The target is a universal stress protein, one of a family that helps cells endure adverse conditions. Its site combines an exposed β-strand with the face of a neighbouring helix.

Target sequence: MTMKDYRTIVVGTDGSELAEPVVARAAWLAVRDDADLVVVCAFAELSRRTEAMNVATLGGDTRTGQVLGREAAAVALDKAMAIARAEGATVSAALLVDGEPSKVLIATAEERAADLVVLGAIHDRSLADRLLGTVATEVTKRATCDVLVVRPTDDKGDLEVPEDAP

The binder is a 90-residue minibinder, which starts as: SPLYDFTGKTVKIFIFRYDPKRRVWELVRELAYPSPNVNLRISKDYGDIDLEFNTKGLNPKDEYDAFIMVYDVSDPRNPVLVLSTPVRVQ

The predicted pose of the binder on its target:
């Protein structure tokens, strides 16, 4: 029986503080297995009116858990890359993709021949103990490779939670 | 609009290339300012950007669509977008 090392790991991020341990876990695994790490942020294109409003608050307005606009997604990607590099991983690709997050993750995994997709269980800490979010449910159901769903931690030393987080 | 004053600022510059086959924007360059290899000016009133940097690794063997994102990250918790502009790389 041959033990399977992962060769290509895809991790999704929305730039939120809840995404930070997800990216860190993916990077840690990538280092262990000497795998390529692909970081991806799905985003929704904005209307011209919405884009004008969002430019003034770049990187600071992700209240819905959905990344809105390409520029906000670029900031989310930058945060994830910093975390991955701090864990010692080499990010082999960093991608922005217009689309629904579960579909983006599944398609990216297929296009990159990934053997693992890593994502968070939820986008809202108030639901952490009892629910699996829609994105995690769809990816787990439809992905053709291994899926690692990372749950939020209550460890006070390792997770910074904003005081006004929903 | 007047020139953005980068004096005393910490700036990140991203260059994303569009891959039309995969329909994704891929990050191909990260630049920091201040840096000895980066000159950054944003022209007033004309919308031109003077951005000079080492092009090693951006092999221009074919044309592609890209976008350049310049943002002030002097406060890392509150990045400020200075410019986001599409470009045609040739």
């Amino acid at each position: 029986m041959t033990m399977k090392d992962y060769r290509t790991i895809v991790v999704g991020t929305d730039g939120s503080e809840l995404a930070e341990p997800v990216v860190a876990r993916a990077a840690w695994l990538a280092v262990r297995d000497d795998a390529d790490l692909v970081v991806v942020c799905a985003f929704a294109e904005l209307s011209r009116r919405t884009e004008a409003m969002n430019v003034a608050t770049l990187g600071g307005d992700t209240r819905t858990g959905q990344v809105l606009g390409r520029e906000a997604a670029a900031v989310a990607l930058d945060k994830a890359m910093a975390i991955a590099r701090a864990e010692g991983a080499t990010v082999s690709a960093a991608l922005l993709v217009d689309g629904e997050p579960s579909k983006v993750l599944i398609a990216t995994a297929e296009e990159r021949a990934a053997d693992l997709v890593v994502l968070g269980a939820i986008h809202d800490r108030s639901l952490a103990d009892r629910l699996l979010g829609t994105v995690a449910t769809e990816v787990t159901k439809r992905a053709t490779c291994d899926v690692l769903v990372v749950r939020p931690t209550d460890d006070k030393g390792d997770l910074e939670v904003p005081e006004d987080a929903p | 609009s007047p020139l953005y004053d980068f004096t005393g600022k910490t700036v990140k510059i991203f260059i994303f290339r569009y891959d039309p086959k995969r329909r994704v924007w891929e990050l191909v360059r990260e630049l920091a300012y201040p840096s000895p290899n980066v000159n950054l000016r944003i022209s007033k009133d004309y919308g031109d950007i003077d951005l000079e940097f080492n092009t090693k690794g951006l092999n221009p063997k074919d044309e592609y669509d890209a976008f350049i994102m310049v943002y002030d990250v002097s406060d890392p918790r509150n990045p400020v977008l200075v410019l986001s502009t599409p470009v045609r790389v040739q």

All structures and binding effects described here are computed predictions, and none is a laboratory measurement. Each mutant is made from, and compared with, the best design so far, called the reference.

At the start, Trp25 and Leu27 in the binder's second strand form backbone hydrogen bonds with target Leu96 and Ala94. Its first, fifth and sixth strands face the target helix bearing Arg70, Ala74 and Asp78.

The first mutant combines Glu26Asp and Glu30Ala in the second strand, and predicted binding is far weaker. Asp26 still meets target Leu95 but lacks the glutamate's salt bridge to target Arg112, plausibly because it is one carbon shorter. Ala30 escapes the like charge of target Asp78 but gives up a salt bridge to target Arg85. Binder Leu27 also loses target Met81. The missing bridges are a likely cause, though their shares cannot be separated.

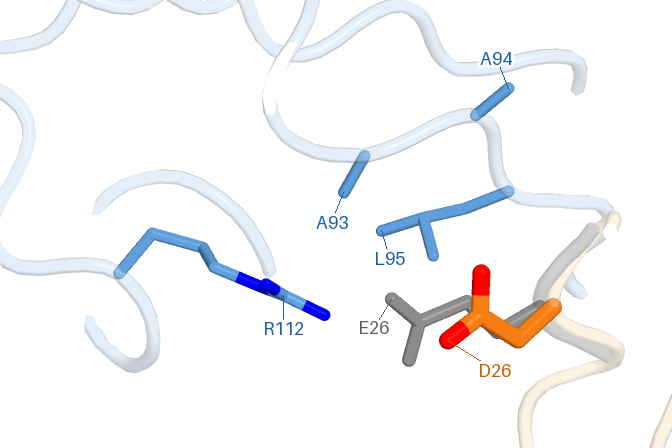
Glu26Asp beside target Leu95 and Arg112, with the old side chain gray, the new one orange and target residues blue. Here and below, any dashes link polar atoms that lie close in one sampled model; only those that persist from model to model count as bonds in the text.

With Phe16Tyr in the first strand and Phe67Ile in the fifth, predicted affinity rises. Tyr16 lies against target Ala74, Leu77 and Leu96, just as phenylalanine does. The smaller Ile67 keeps target Arg70 but leaves Leu96, and binder Leu27 parts from target Met81. These contacts do not explain the gain. Both mutations enter the reference.

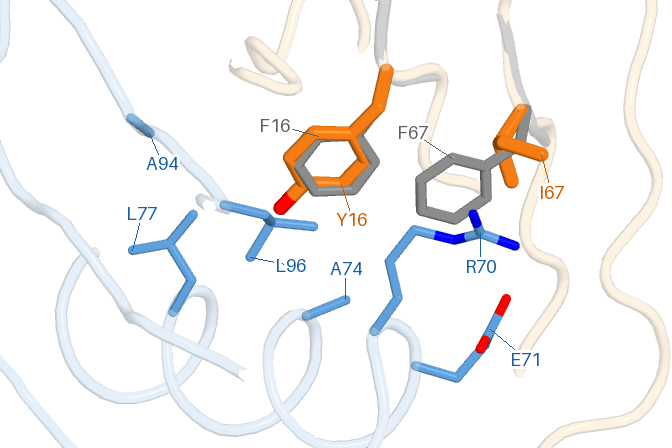
Phe16Tyr and Phe67Ile near target Arg70, Ala74, Leu77 and Leu96.

Asn37Gly, in a binder loop, outperforms the reference in silico. Neither residue has a lasting contact with the target. Glycine permits backbone angles that other residues find costly, so it may ease the loop, but that is an inference. Gly37 is carried forward.

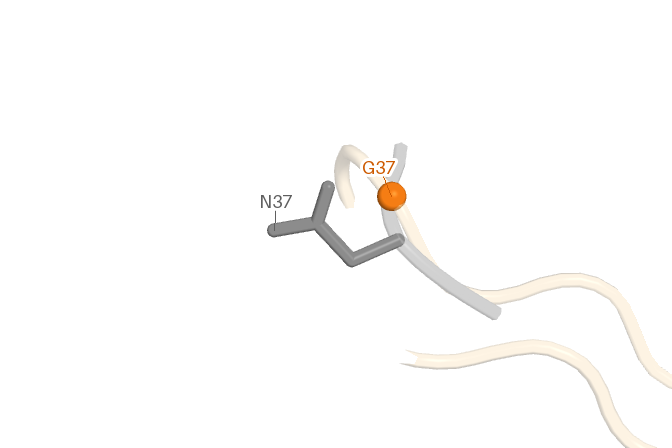
Asn37Gly, with no target residue near enough to draw.

Arg22His, in a loop, and Val24Tyr, in the second strand, together leave predicted affinity about the same. His22 rests on target Glu111 and removes a positive charge from beside target Arg112. Tyr24 keeps valine's contact with target Val97, adds Leu95 and hydrogen-bonds to Arg112. Extra contacts need not make a better design, and the reference stands.

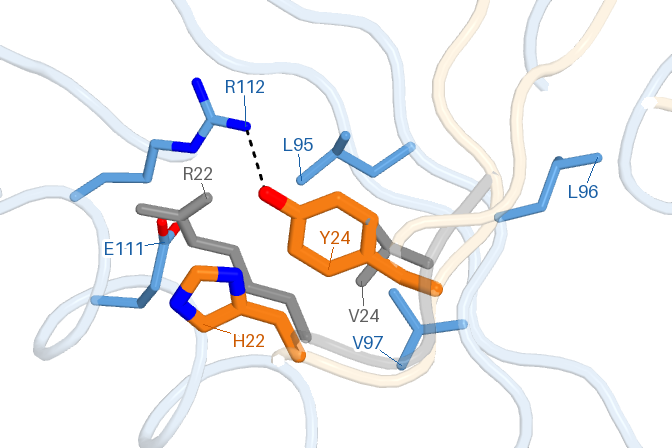
Arg22His and Val24Tyr near target Leu95, Val97, Glu111 and Arg112.

Pairing Tyr16Phe with Arg23Lys produces no clear change in predicted binding. Either ring at position 16 meets target Ala74, Leu77 and Leu96, and either basic residue at position 23, in the second strand, only grazes target Val97. Neither mutation is kept.

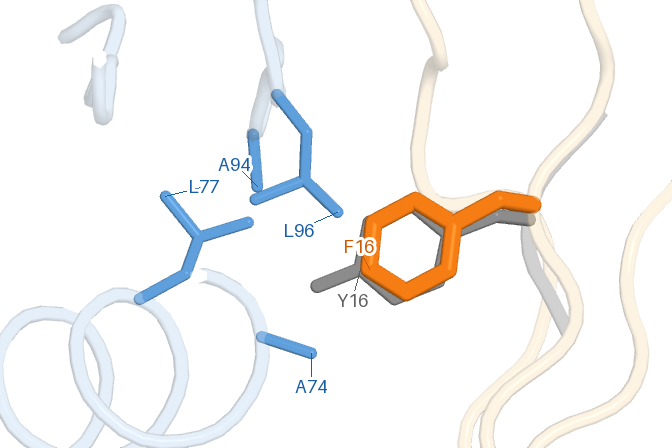
Tyr16Phe beside target Ala74, Leu77 and Leu96.

Tyr16Phe alone also matches the reference in silico. The ring covers the same hydrophobic patch, so its hydroxyl appears dispensable. This suggests that Phe67Ile supplies the gain in the earlier pair, although Gly37 has been added since. Tyr16 stays.

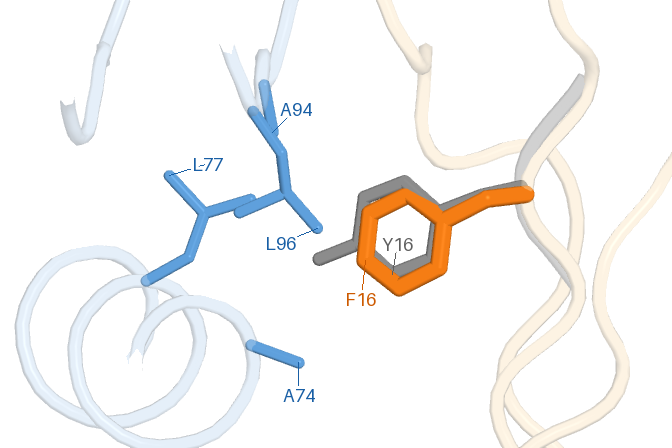
Tyr16Phe with target Ala74, Leu77, Ala94 and Leu96.

Trp25Ile, in the second strand, makes predicted affinity fall sharply. Isoleucine retains the backbone hydrogen bond to target Leu96 and still touches Phe43, Arg70 and Leu96. Elsewhere, binder Met69 trades target Arg70 and Glu71 for Val75, binder Tyr71 loses its hydrogen bond to the backbone of target Glu71, and binder Asp65 gains a salt bridge to target Arg70. The broad indole probably fills this space as isoleucine cannot, even with the same neighbours. Trp25 stays.

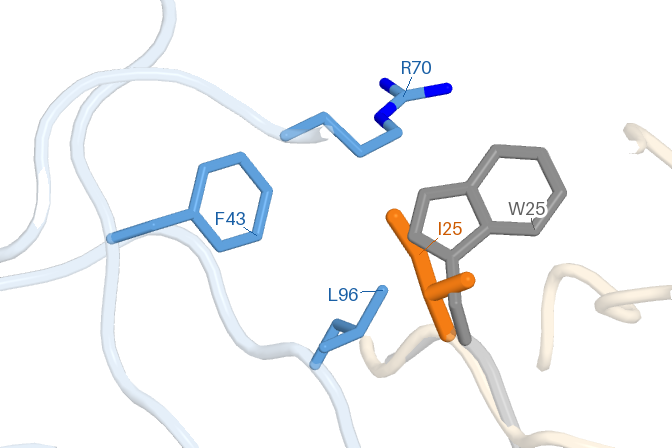
Trp25Ile among target Phe43, Arg70 and Leu96.

Ile67Arg, in the fifth strand, underperforms by a wide margin in silico. Isoleucine lies against target Arg70, whereas the mutant cannot be placed reliably on the target, so its contacts are unknown. Repulsion between the two arginines is a reasonable guess, and Ile67 is retained.

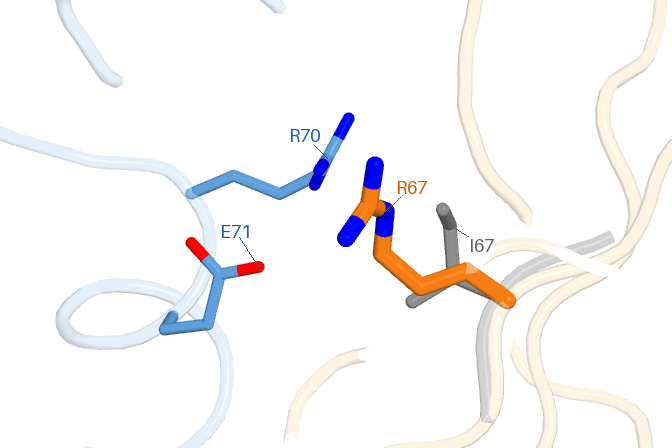
Ile67Arg laid onto the reference pose, near target Arg70 and Glu71.

After Met69Asn, in the same strand, predicted affinity holds roughly steady. Methionine spans target Arg70, Glu71 and Ala74, while the short, polar asparagine only brushes Val75. The binder shifts: its Tyr16 leaves target Ala74 and Leu77, and its Tyr71 loses the bond to target Glu71. Binder Arg23 meanwhile gains a backbone hydrogen bond and a salt bridge with target Asp98, which may offset the losses. The reference is unchanged.

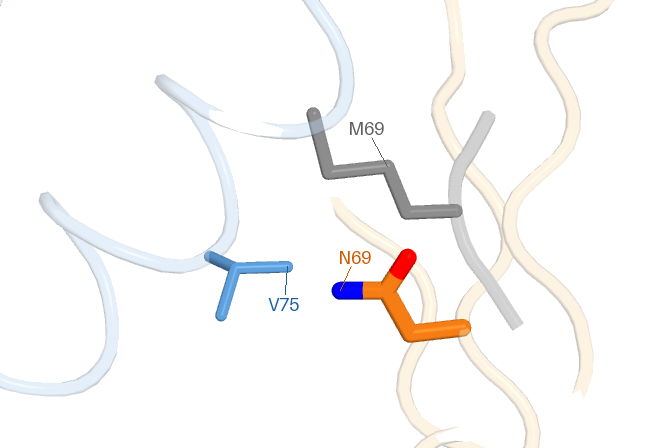
Met69Asn near target Val75, with the old binder laid onto the new pose.

Met69Leu with Thr85Leu gives much weaker predicted binding. The branched Leu69 makes only glancing contact with target Glu71 and Ala74, position 85 in the sixth strand has no stable partner before or after, and the binder moves. Since asparagine is tolerated at 69, losing methionine is not a sufficient explanation. Either leucine could be responsible, and both are dropped.

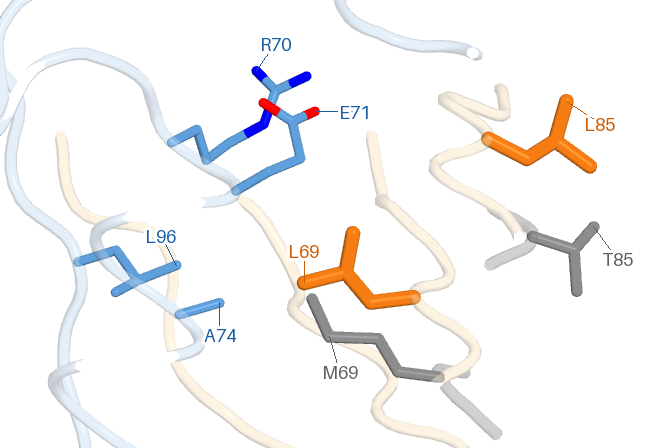
Met69Leu and Thr85Leu with target Arg70, Glu71, Ala74 and Leu96.

When Tyr16Phe accompanies Glu26Lys, predicted affinity decreases steeply. No dependable arrangement of the complex emerges. Tyr16Phe is neutral alone, which points to Lys26: it puts a positive charge where glutamate pairs with target Arg112, probably turning attraction into repulsion. The reference stands.

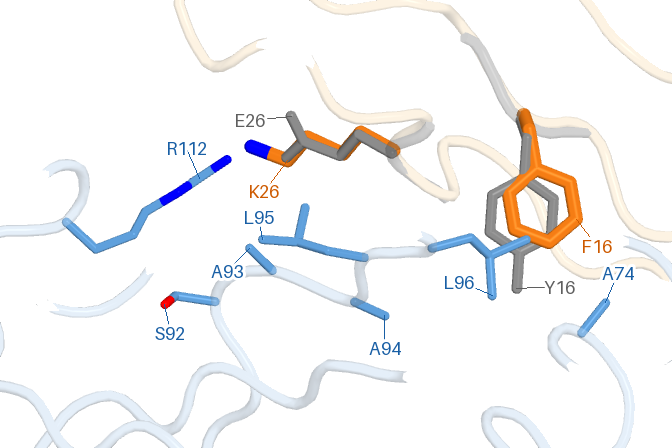
Tyr16Phe and Glu26Lys laid onto the reference pose, near target Ala74, Leu95, Leu96 and Arg112.

Tyr16Phe with Arg17Lys, both in the first strand, performs on a par with the reference in silico. Phe16 keeps the ring's usual partners, and neither arginine nor lysine at 17 engages the target. The pair is not adopted.

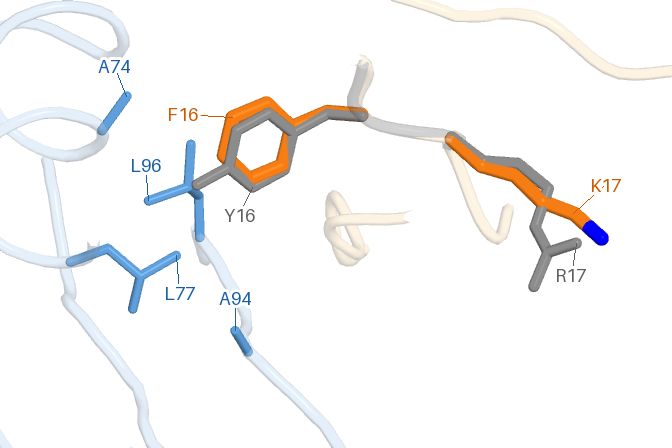
Tyr16Phe and Arg17Lys with target Ala74, Leu77 and Leu96.

Val24Leu and Glu26Tyr, in the second strand, make predicted binding far weaker. In the reference, Val24 touches target Val97, and Glu26 meets Leu95 and Arg112. The mutant's placement is too uncertain to compare. Neither mutation is isolated, but every mutant that replaces Glu26 has fared badly, so loss of its charge is the likelier cause. Both are discarded.

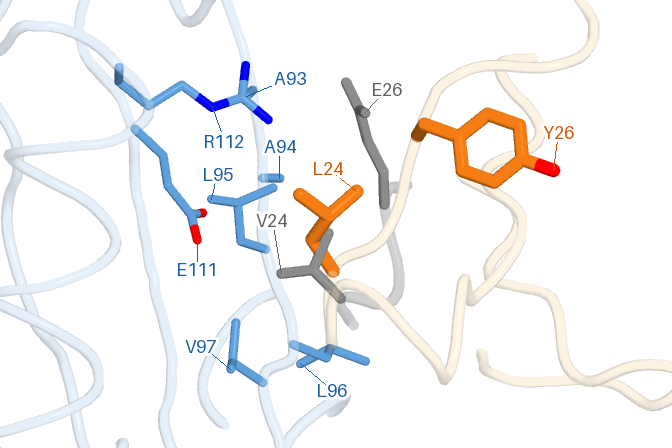
Val24Leu and Glu26Tyr near target Leu95, Val97 and Arg112.

With Leu81Ile, in the sixth strand, predicted affinity increases. Leucine touches target Glu71, whereas isoleucine has no persistent contact, and the binder settles differently. Its Arg23 gains a backbone hydrogen bond and a salt bridge with target Asp98, and its Arg22 no longer sits close to target Arg112. Binder Tyr16 loses target Ala74, and binder Met69 loses target Arg70. The benefit seems indirect, perhaps through longer strand pairing, although the same Asp98 contacts bring no net gain with Met69Asn. Ile81 joins the reference.

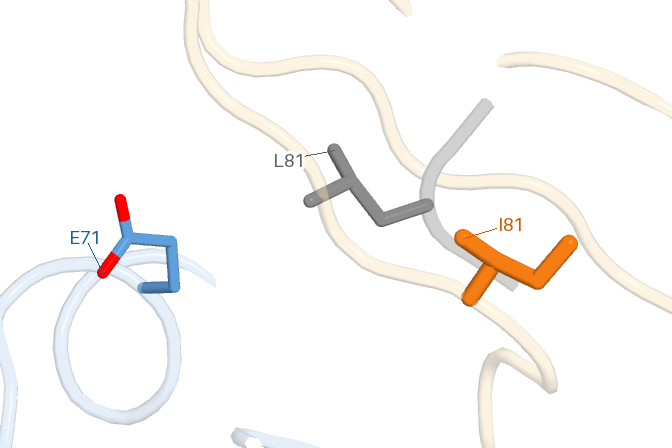
Leu81Ile beside target Glu71.

Arg22Gly with Tyr71Trp underperforms the new reference in silico. Glycine forfeits the loop's salt bridge to target Glu111 and only skims Val97 and Asp98. In the fifth strand, tryptophan covers target Ala74, Val75 and Asp78 but lacks tyrosine's hydrogen bond to Asp78. The binder shifts, regaining contacts around target Glu71, while its Asp65 loses target Arg70 and its Tyr16 loses target Leu77. The lost polar interactions may outweigh the added packing, and neither mutation is kept.

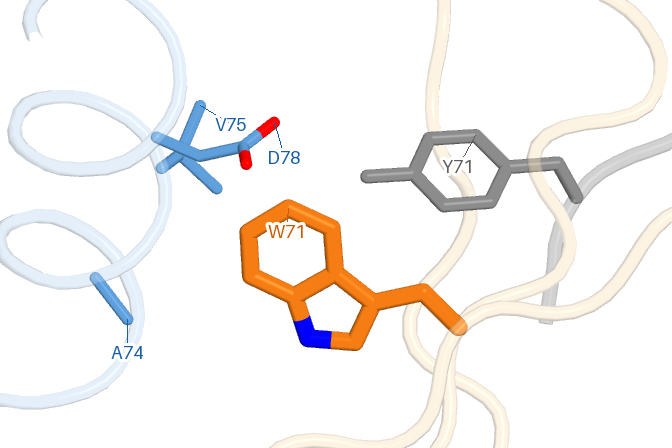
Tyr71Trp near target Ala74, Val75 and Asp78, with the old binder laid onto the new pose.

Val82Arg, in the sixth strand, leaves predicted binding essentially unchanged. Arginine keeps valine's contacts with target Glu71 and Val75, adds Ala72 and hydrogen-bonds to the backbone of Leu58. Binder Tyr16 recovers target Ala74, but binder Arg23 lets go of target Asp98, so gains and losses may cancel. Val82 stays.

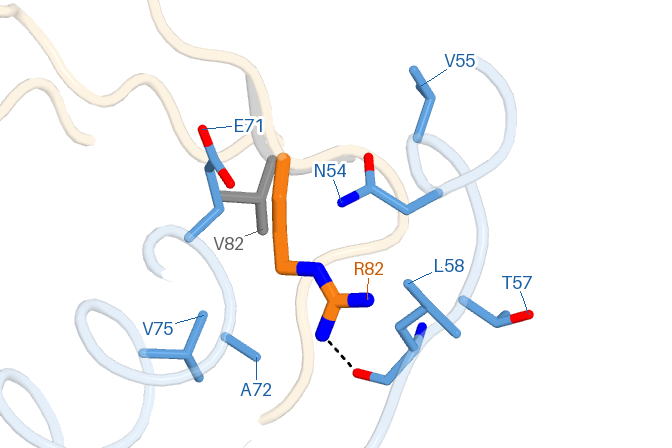
Val82Arg near target Leu58, Glu71, Ala72 and Val75.

For Val80Ile, also in the sixth strand, predicted affinity is about level. Neither side chain holds a target contact, so the extra carbon presumably has little to act on. The reference stands.

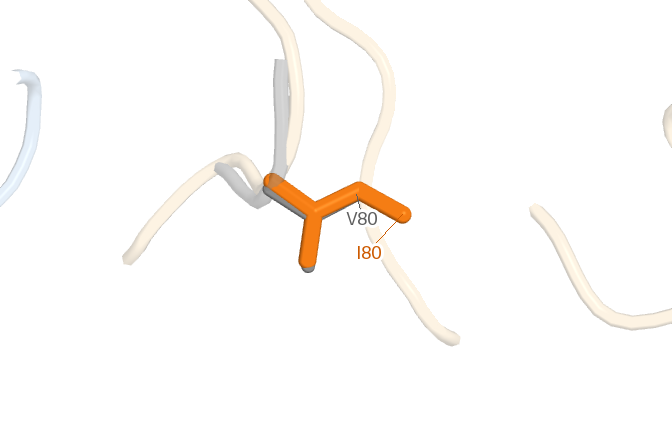
Val80Ile, with no target residue close enough to show.

The best design overall carries Phe16Tyr, Asn37Gly, Phe67Ile and Leu81Ile. Its predicted binding is far stronger than that of the starting design, and its interface is modelled with confidence.

Its sequence is: SPLYDFTGKTVKIFIYRYDPKRRVWELVRELAYPSPGVNLRISKDYGDIDLEFNTKGLNPKDEYDAIIMVYDVSDPRNPVIVLSTPVRVQ

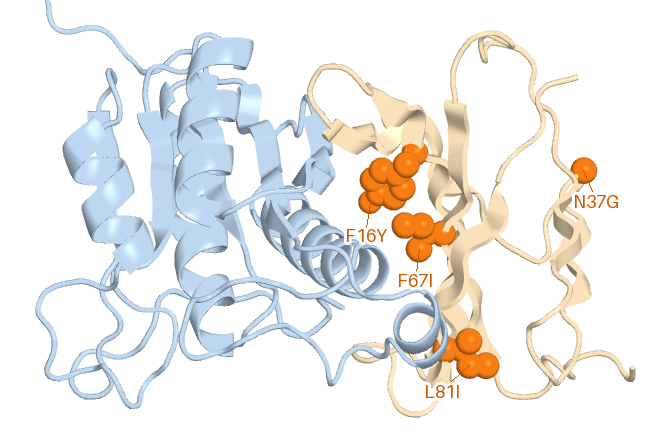
The whole final complex, with the target pale blue, the binder pale orange and side chains that differ from the start as orange spheres.

Against this target, the predictions favor a binder strand whose positions 23, 25 and 27 pair with the backbone of target Asp98, Leu96 and Ala94. That strand does best with a large aromatic, tryptophan, at 25 and a long acidic side chain, glutamate, at 26 to reach target Arg112. Salt bridges from binder Arg22 to target Glu111 and from binder Glu30 to target Arg85 flank it, although their separate worth is untested.

Toward the helix, the predictions favor phenylalanine or tyrosine at binder position 16 and a compact hydrophobic residue at 67, with binder Tyr71 hydrogen-bonding to target Asp78 in the best design. Position 69 accepts methionine or asparagine, and binder Gly37 and Ile81 help without steady contacts of their own. The changes to avoid are shrinking Trp25 to isoleucine, shortening or neutralizing Glu26, and placing positive charge at 26 or 67, opposite the target's arginines.